Student: What is the target?

Tutor: Peptidase M14 from Enterobacterales, possibly just one domain of it. The site is a mostly helical surface mixing hydrophobic, polar and charged side chains.

Student: The target sequence is: MSVEWVGVADSAVKIGLGALITIVGGWITLKLTHRHEIRKEAIVQRLLDIEKKTDRYIDFLSSSQLLMQKYLYDSCDPGGEDYTDYMRLHNIVSLTSTSELRFYAFDTQAKVSQFILLRKPSDLIDPCRDAARNSVSVLQGVVSAELLQDKATLQGKPHAWWAP

The starting binder, a nanobody, is: QVKLQQSGGGLVQPGGSLRLSCAASESIARVYALGWYRQAPGNQRELVATILRRGSISYADSVKGRFTISRDNAKNTVYLQMNNLEPGDTAVYYCNLSNNSIFEGWQNYWGQGTQVTVSS

Modelled complex:
Amino acid sequence: MSVEWVGVADSAVKIGLGALITIVGGWITLKLTHRHEIRKEAIVQRLLDIEKKTDRYIDFLSSSQLLMQKYLYDSCDPGGEDYTDYMRLHNIVSLTSTSELRFYAFDTQAKVSQFILLRKPSDLIDPCRDAARNSVSVLQGVVSAELLQDKATLQGKPHAWWAP
Amino acid sequence: QVKLQQSGGGLVQPGGSLRLSCAASESIARVYALGWYRQAPGNQRELVATILRRGSISYADSVKGRFTISRDNAKNTVYLQMNNLEPGDTAVYYCNLSNNSIFEGWQNYWGQGTQVTVSS
Repeated sequence: MSVEWVGVADSAVKIGLGALITIVGGWITLKLTHRHEIRKEAIVQRLLDIEKKTDRYIDFLSSSQLLMQKYLYDSCDPGGEDYTDYMRLHNIVSLTSTSELRFYAFDTQAKVSQFILLRKPSDLIDPCRDAARNSVSVLQGVVSAELLQDKATLQGKPHAWWAP
Repeated sequence: QVKLQQSGGGLVQPGGSLRLSCAASESIARVYALGWYRQAPGNQRELVATILRRGSISYADSVKGRFTISRDNAKNTVYLQMNNLEPGDTAVYYCNLSNNSIFEGWQNYWGQGTQVTVSS
């Protein structure tokens, strides 16, 4: 009787330890799975943010170039939809950019506006067009460099969100 | 590197209609602007119509109500339906595809041109 109870107690301890190891192993697996899911979601969110940023600058740069082409020989109406929409695109970029990019975006908007609002014909067409083209070129360079850096650091940032 | 192939021009009497087509060699779905310009002999190239990626459409005052720009992204084609044509519409019509790529800069492609002649 008592020897049989020692054997039952020993079996119960071994079963209990096995159950605890299984529970701890299950918890570790679940926690590692959750960390992996969080990291994947962060990478996806980062990619979406980069795409949205890219789209905002594409729209502003494309509108800048299109308006310079459209108003090469005519003056843009400052009260018209073309100019109002251009200013909206500038405001979107300005509100969502670092102070450095905001400076270049403002410079671009100012010089493109000077050219497209210029009363034409005028002796100022060529210098205003050149100033607008140069500002667009500078902004293009700064934005493309920043987006290349954003893509390059996509892989380097996973370490930050691995430590819950 | 985008090639634009135009078709659909010709000779027509005043009051007639023509439909111009412009087929692109690559997808137009994400292009910022598609448009039609025209140039009469001795004149500057002038805007006729534009359609933006977001769907905004703009027309020159001289063609409003008579011309309609449209696009078919599945066929990579932009159209200009020209109704109630006038002798003043006589010109070479050019389709235009415009986008500013972040890494490649301004991309501005022109079709080969299509003659439209309106005469009695």

How are variants judged?

Tutor: Structures and binding outcomes all come from computed models of the complex, with nothing measured. Each variant is compared with the template, the best design so far. Numbering runs sequentially along each chain, without an antibody scheme.

Student: In the binder's CDR3, Ile102 lies against target Tyr57, Ile58, Ser144 and Leu147, and its backbone hydrogen-bonds to Gln140. What does I102S do?

Tutor: It is expected to hurt. Serine makes only a backbone hydrogen bond, to Ser144, and is probably too small and polar for this hydrophobic patch.

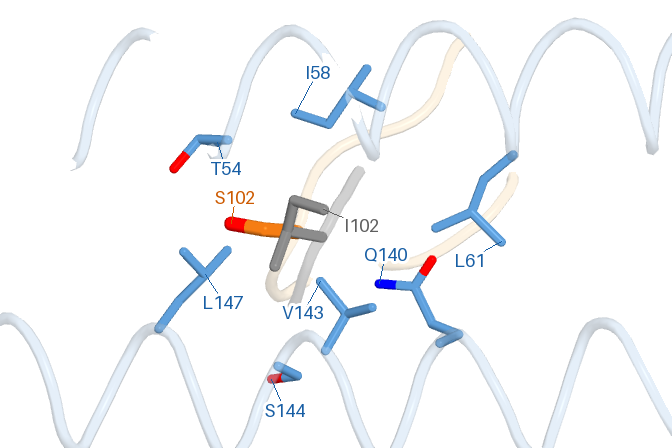
I102S near target Ile58, Ser144 and Leu147, with the old side chain gray, the new one orange and the target blue. Throughout, dashed lines are the polar contacts of just the one model drawn; a bond that most other predictions lack is treated as absent in the text.

Student: What about Y32Q, N96F and N108P? Tyr32 in CDR1 covers target Asp59, Ser62, Ser63 and Leu66, while both CDR3 asparagines hydrogen-bond to Gln69.

Tutor: This variant is far less likely to bind, by the model, and has no reliable placement. Losing the ring or the amides could be responsible, as could proline's constraint on the backbone.

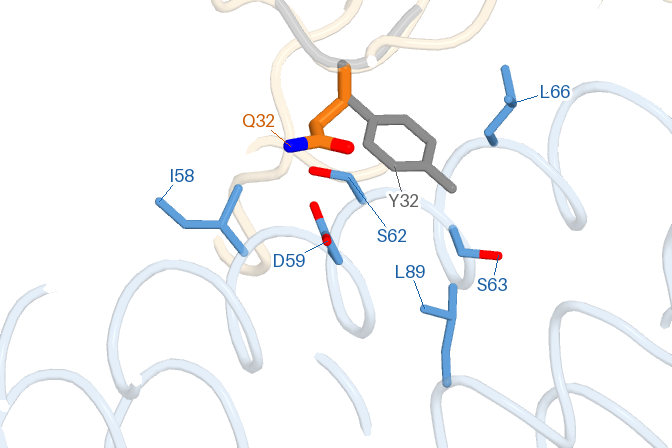
Y32Q laid onto the earlier pose, near target Asp59, Ser62 and Leu66.

Student: And L52N, S58H and S101G? In CDR2, Leu52 grazes target Leu66 and Ser58 grazes Lys70. The backbone of Ser101 in CDR3 bonds to Gln140.

Tutor: Together they are expected to help, and this becomes the template. His58 hydrogen-bonds to Lys70, Asn52 brushes Asp85, and Gly101 keeps the backbone bond, which needs no side chain. Binder Asn100 also gains a bond to Gln65. No single substitution can take the credit.

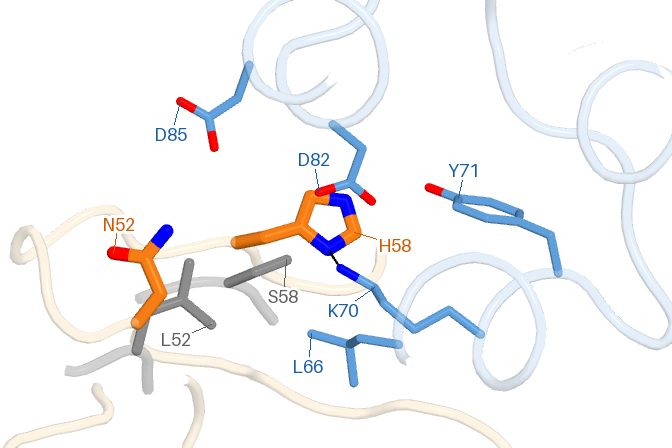
S58H and L52N near target Leu66, Lys70 and Asp85.

Student: Take A29S, N100W and F103L. Ala29 in CDR1 has no lasting contact. In CDR3, Asn100 nestles against target Leu61 and bonds to Ser62, Gln65 and Gln140, while Phe103 rests on Ser144 and Leu148.

Tutor: The set is expected to hurt badly, and the model cannot settle on a pose. Tryptophan may be too bulky for the polar niche of Asn100, though the other substitutions could contribute.

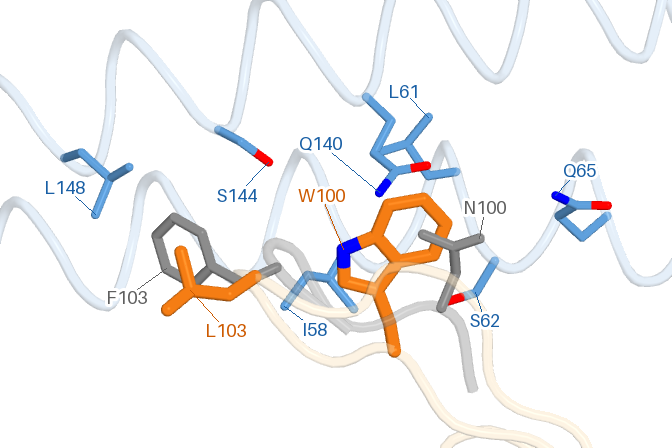
N100W and F103L near target Gln65, Gln140 and Leu148.

Student: Arg53 in CDR2 forms salt bridges with target Asp55 and Asp59. How does R53Y fare?

Tutor: Binding becomes far less likely, by the model, with no dependable pose. Tyrosine is neutral, so the likely cause is losing the positive charge that complements these aspartates.

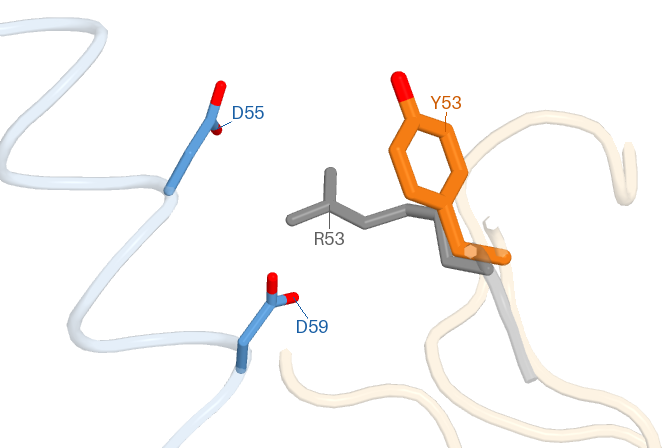
R53Y laid onto the earlier pose, beside target Asp55 and Asp59.

Student: What happens with H58S, at the histidine bonded to target Lys70?

Tutor: No real change is expected, and the template stays. Serine only skims Lys70 and Asp82, while binder Arg54 gains a salt bridge to Asp85. The histidine's bond seems dispensable, or its loss is offset.

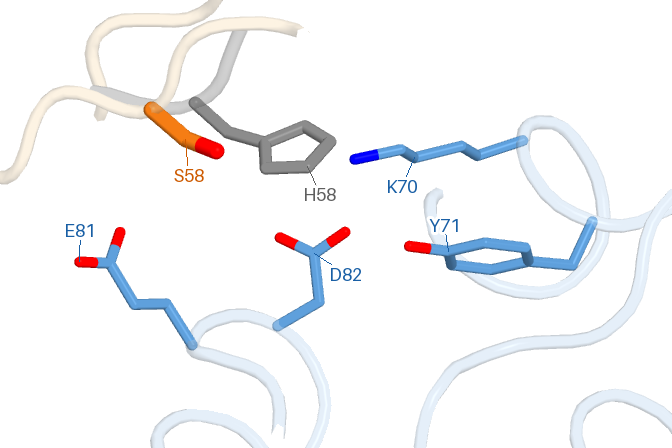
H58S near target Lys70 and Asp82.

Student: How about I57L, F103N and E104I? Ile57 in CDR2 grazes target Glu81, Phe103 covers Ser144 and Leu148, and Glu104 in CDR3 grazes Gln140.

Tutor: They are expected to hurt a great deal. Leu57 and Ile104 find no steady partner, and Asn103 only brushes Gln140 and Ser144. Uncovering hydrophobic Leu148 is a plausible cause, but it isn't isolated.

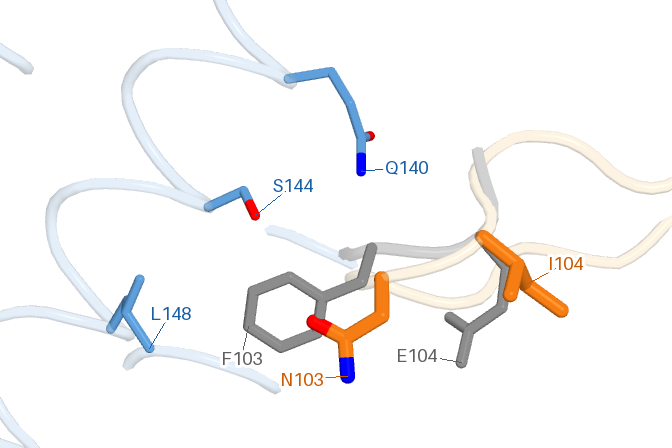
F103N and E104I near target Gln140, Ser144 and Leu148.

Student: And I102V, where isoleucine meets target Tyr57, Ile58, Ser144 and Leu147?

Tutor: By the model, this variant is less likely to bind. Valine keeps the other contacts but misses Tyr57, and binder Asn100 loses Leu61 and its backbone bond to Ser62. Being a carbon shorter, valine may fill the patch less well in this template.

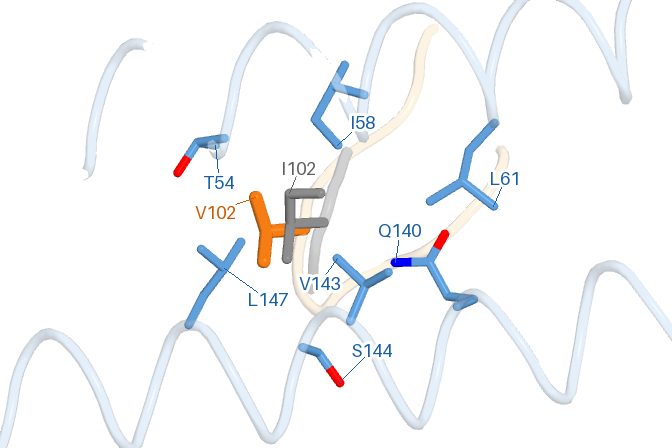
I102V near target Ile58, Val143 and Leu147.

Student: Consider R53N, F103Y and G105K. Arg53 pairs with target Asp55 and Asp59, Phe103 lies on Ser144 and Leu148, and Gly105 in CDR3 just reaches Gln140.

Tutor: This combination is expected to hurt severely, and its placement is uncertain. Losing the arginine's charge could be enough, as R53Y suggests, so we learn little about the other substitutions.

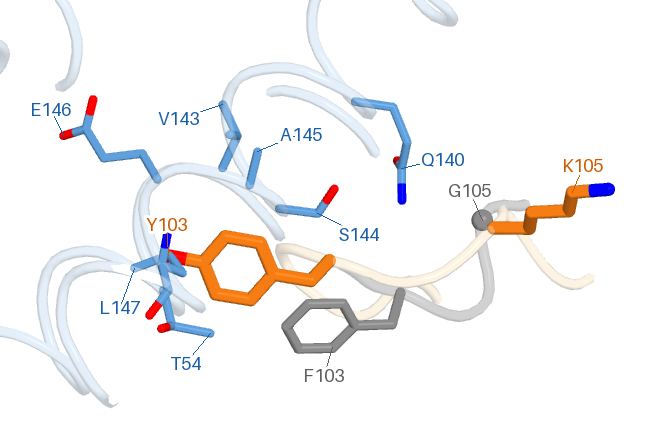
F103Y and G105K laid onto the earlier pose, near target Gln140, Ser144 and Leu147.

Student: What of Y32P, N100W and F103G? Tyr32 spans target Asp59, Ser62, Ser63 and Leu66, Asn100 bonds to Ser62, Gln65 and Gln140, and Phe103 meets Ser144 and Leu148.

Tutor: The model makes binding far less likely and finds no convincing pose. Aromatic packing and the asparagine's amide go together, so the blame cannot be divided.

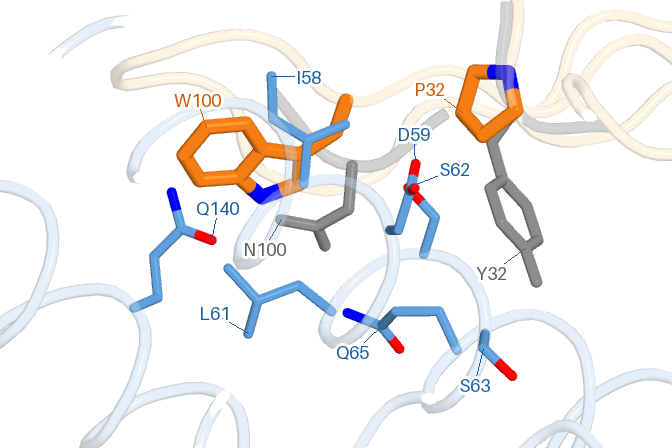
N100W and Y32P laid onto the earlier pose, near target Asp59, Ser62 and Gln65.

Student: Asn52 has only a glancing contact with target Asp85. What does N52E do?

Tutor: It is expected to help, and it joins the template. Glu52 lies against Leu66, and binder His58 settles against Lys70, although Asn100 loses some contacts. The longer side chain probably supplies useful packing, despite bringing a negative charge near target Asp82.

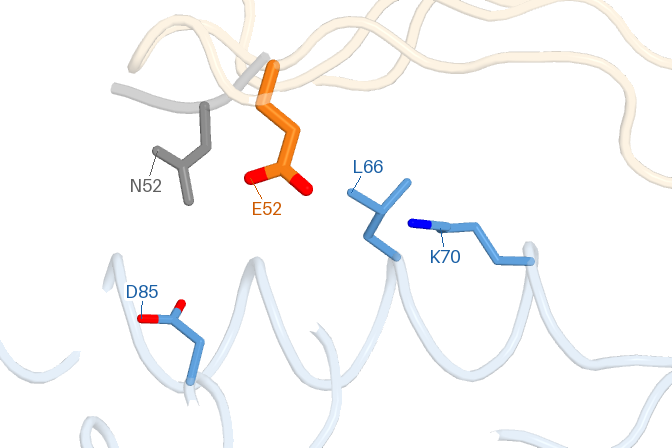
N52E near target Leu66, Lys70 and Asp85.

Student: And R54E, G105K and W106F? Arg54 in CDR2 sits near the like-charged target Arg88, Gly105 grazes Gln140, and Trp106 in CDR3 covers Ser62, Gln65 and Leu66.

Tutor: Binding is about as likely as before, by the model, so the template stays. The pose differs, however: Phe106 meets target Tyr83, Thr84 and Met87, while Glu54 and Lys105 have no steady partners. That tells us little about each substitution in the original pose.

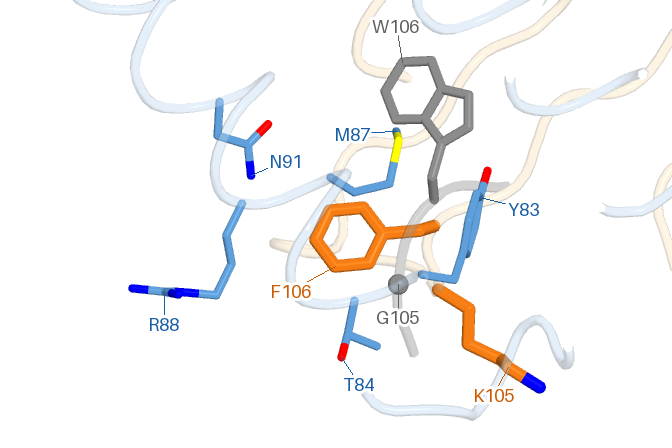
W106F and G105K near target Tyr83, Thr84 and Met87, with the old binder laid onto the new pose.

Student: Glu52 rests on target Leu66, close to Asp82. What about E52L?

Tutor: It is expected neither to help nor to hurt, and glutamate stays. Leucine only grazes Leu66, but it removes the like-charge pairing, and binder Asn100 regains Leu61. A negative charge seems unnecessary here.

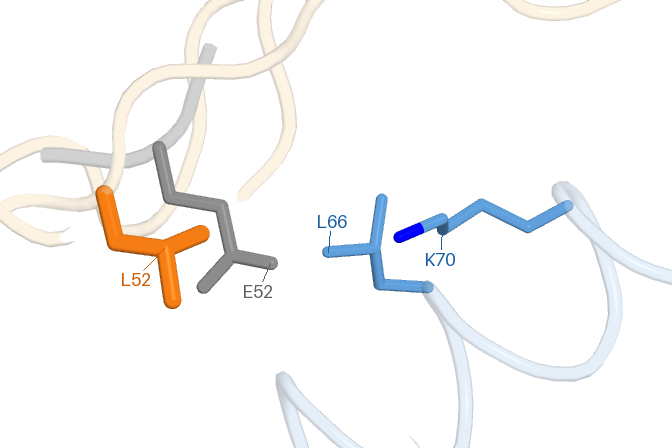
E52L near target Leu66 and Lys70.

Student: What about W106F alone, at the tryptophan over target Ser62, Gln65 and Leu66?

Tutor: This variant is more likely to bind, by the model, and becomes the template. Phenylalanine keeps only Gln65, but binder Thr50 gains a hydrogen bond to Lys70, Tyr32 regains Asp59 and Asn100 regains Leu61. The smaller ring may let the surrounding loops seat better.

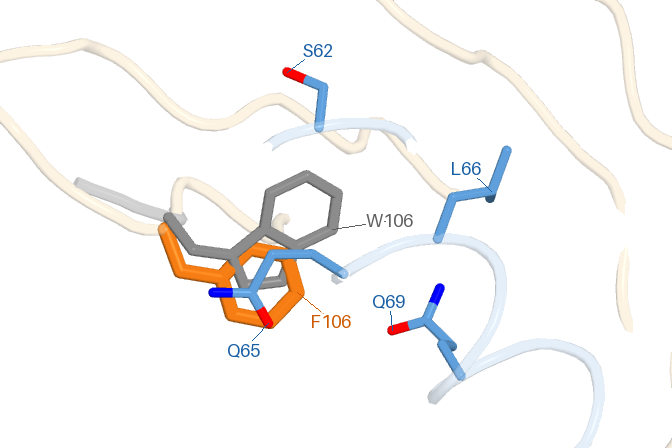
W106F near target Ser62, Gln65 and Leu66.

Student: With that template, how does E52N fare, at the glutamate against target Leu66?

Tutor: It is expected to hurt substantially. Asparagine makes no lasting contact, and binder Thr50 loses Lys70. Glutamate and leucine both reach Leu66, so that reach may matter more than charge.

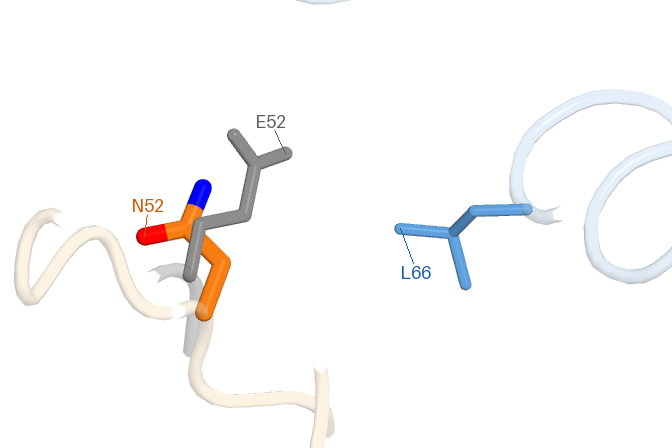
E52N beside target Leu66.

Student: Ile102 now touches target Thr54 as well as Tyr57, Ile58, Ser144 and Leu147. What does I102V do here?

Tutor: Little change is expected, and isoleucine stays. Valine retains Tyr57 this time and trades Ser144 for Val143, while binder Phe103 gains Leu147. Whether the shorter side chain suffices apparently depends on how the loop sits.

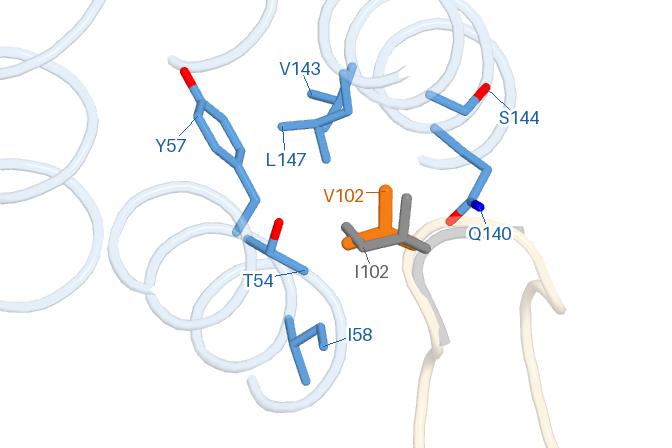
I102V near target Thr54, Tyr57 and Val143.

Student: And N100S? Asn100 touches target Leu61 and bonds to Ser62, Gln65 and Gln140.

Tutor: By the model, it is far less likely to bind. Serine merely rests against Ser62, and binder Thr50 loses its bond to Lys70. Asparagine's amide can both donate and accept hydrogen bonds, and serine is probably too short to bridge the glutamines.

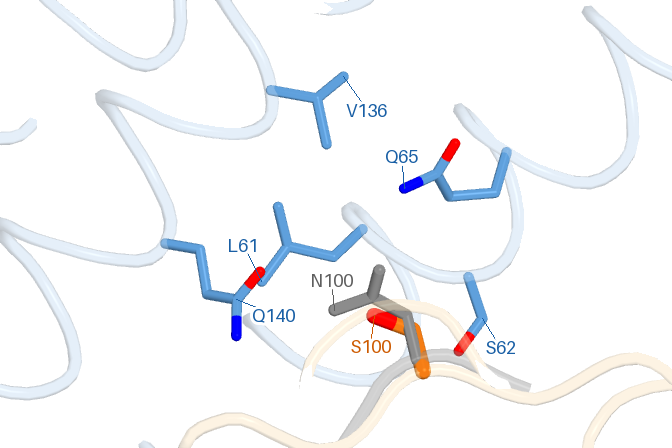
N100S near target Ser62, Gln65 and Gln140.

Student: Which design comes out best?

Tutor: The one carrying L52E, S58H, S101G and W106F. It is far more likely to bind than the starting design, by the model, and its interface is predicted with confidence.

Its sequence is: QVKLQQSGGGLVQPGGSLRLSCAASESIARVYALGWYRQAPGNQRELVATIERRGSIHYADSVKGRFTISRDNAKNTVYLQMNNLEPGDTAVYYCNLSNNGIFEGFQNYWGQGTQVTVSS

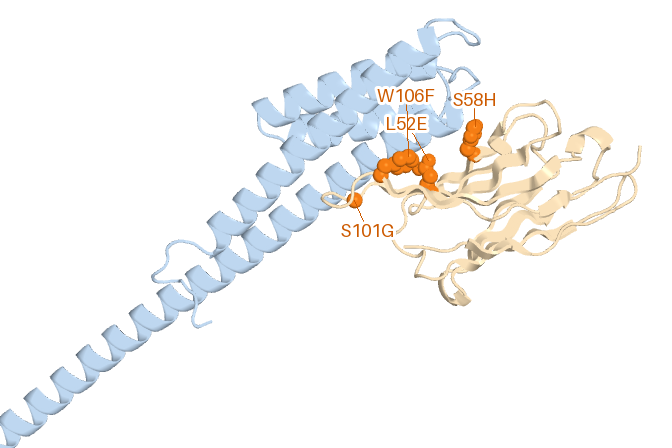
The final complex, with the target pale blue, the binder pale orange and side chains that differ from the start as orange spheres.

Student: So what does this target want from a binder?

Tutor: The predictions favor arginine at binder position 53, facing target Asp59, and asparagine at 100, bridging Gln65 and Gln140. They favor a branched hydrophobic residue at 102 against Tyr57, Ile58 and Leu147, with isoleucine more dependable than valine. Position 52 does best with a side chain that reaches Leu66, and 106 with phenylalanine over tryptophan. Position 58 accepts histidine or serine.

Binder Tyr32 and Phe103 supply aromatic packing, and Asn96 and Asn108 bond to target Gln69. They look worth keeping, though they were only changed in combinations. The predictions argue against removing the charge at 53, shortening 100, or putting a small polar residue at 52 or 102.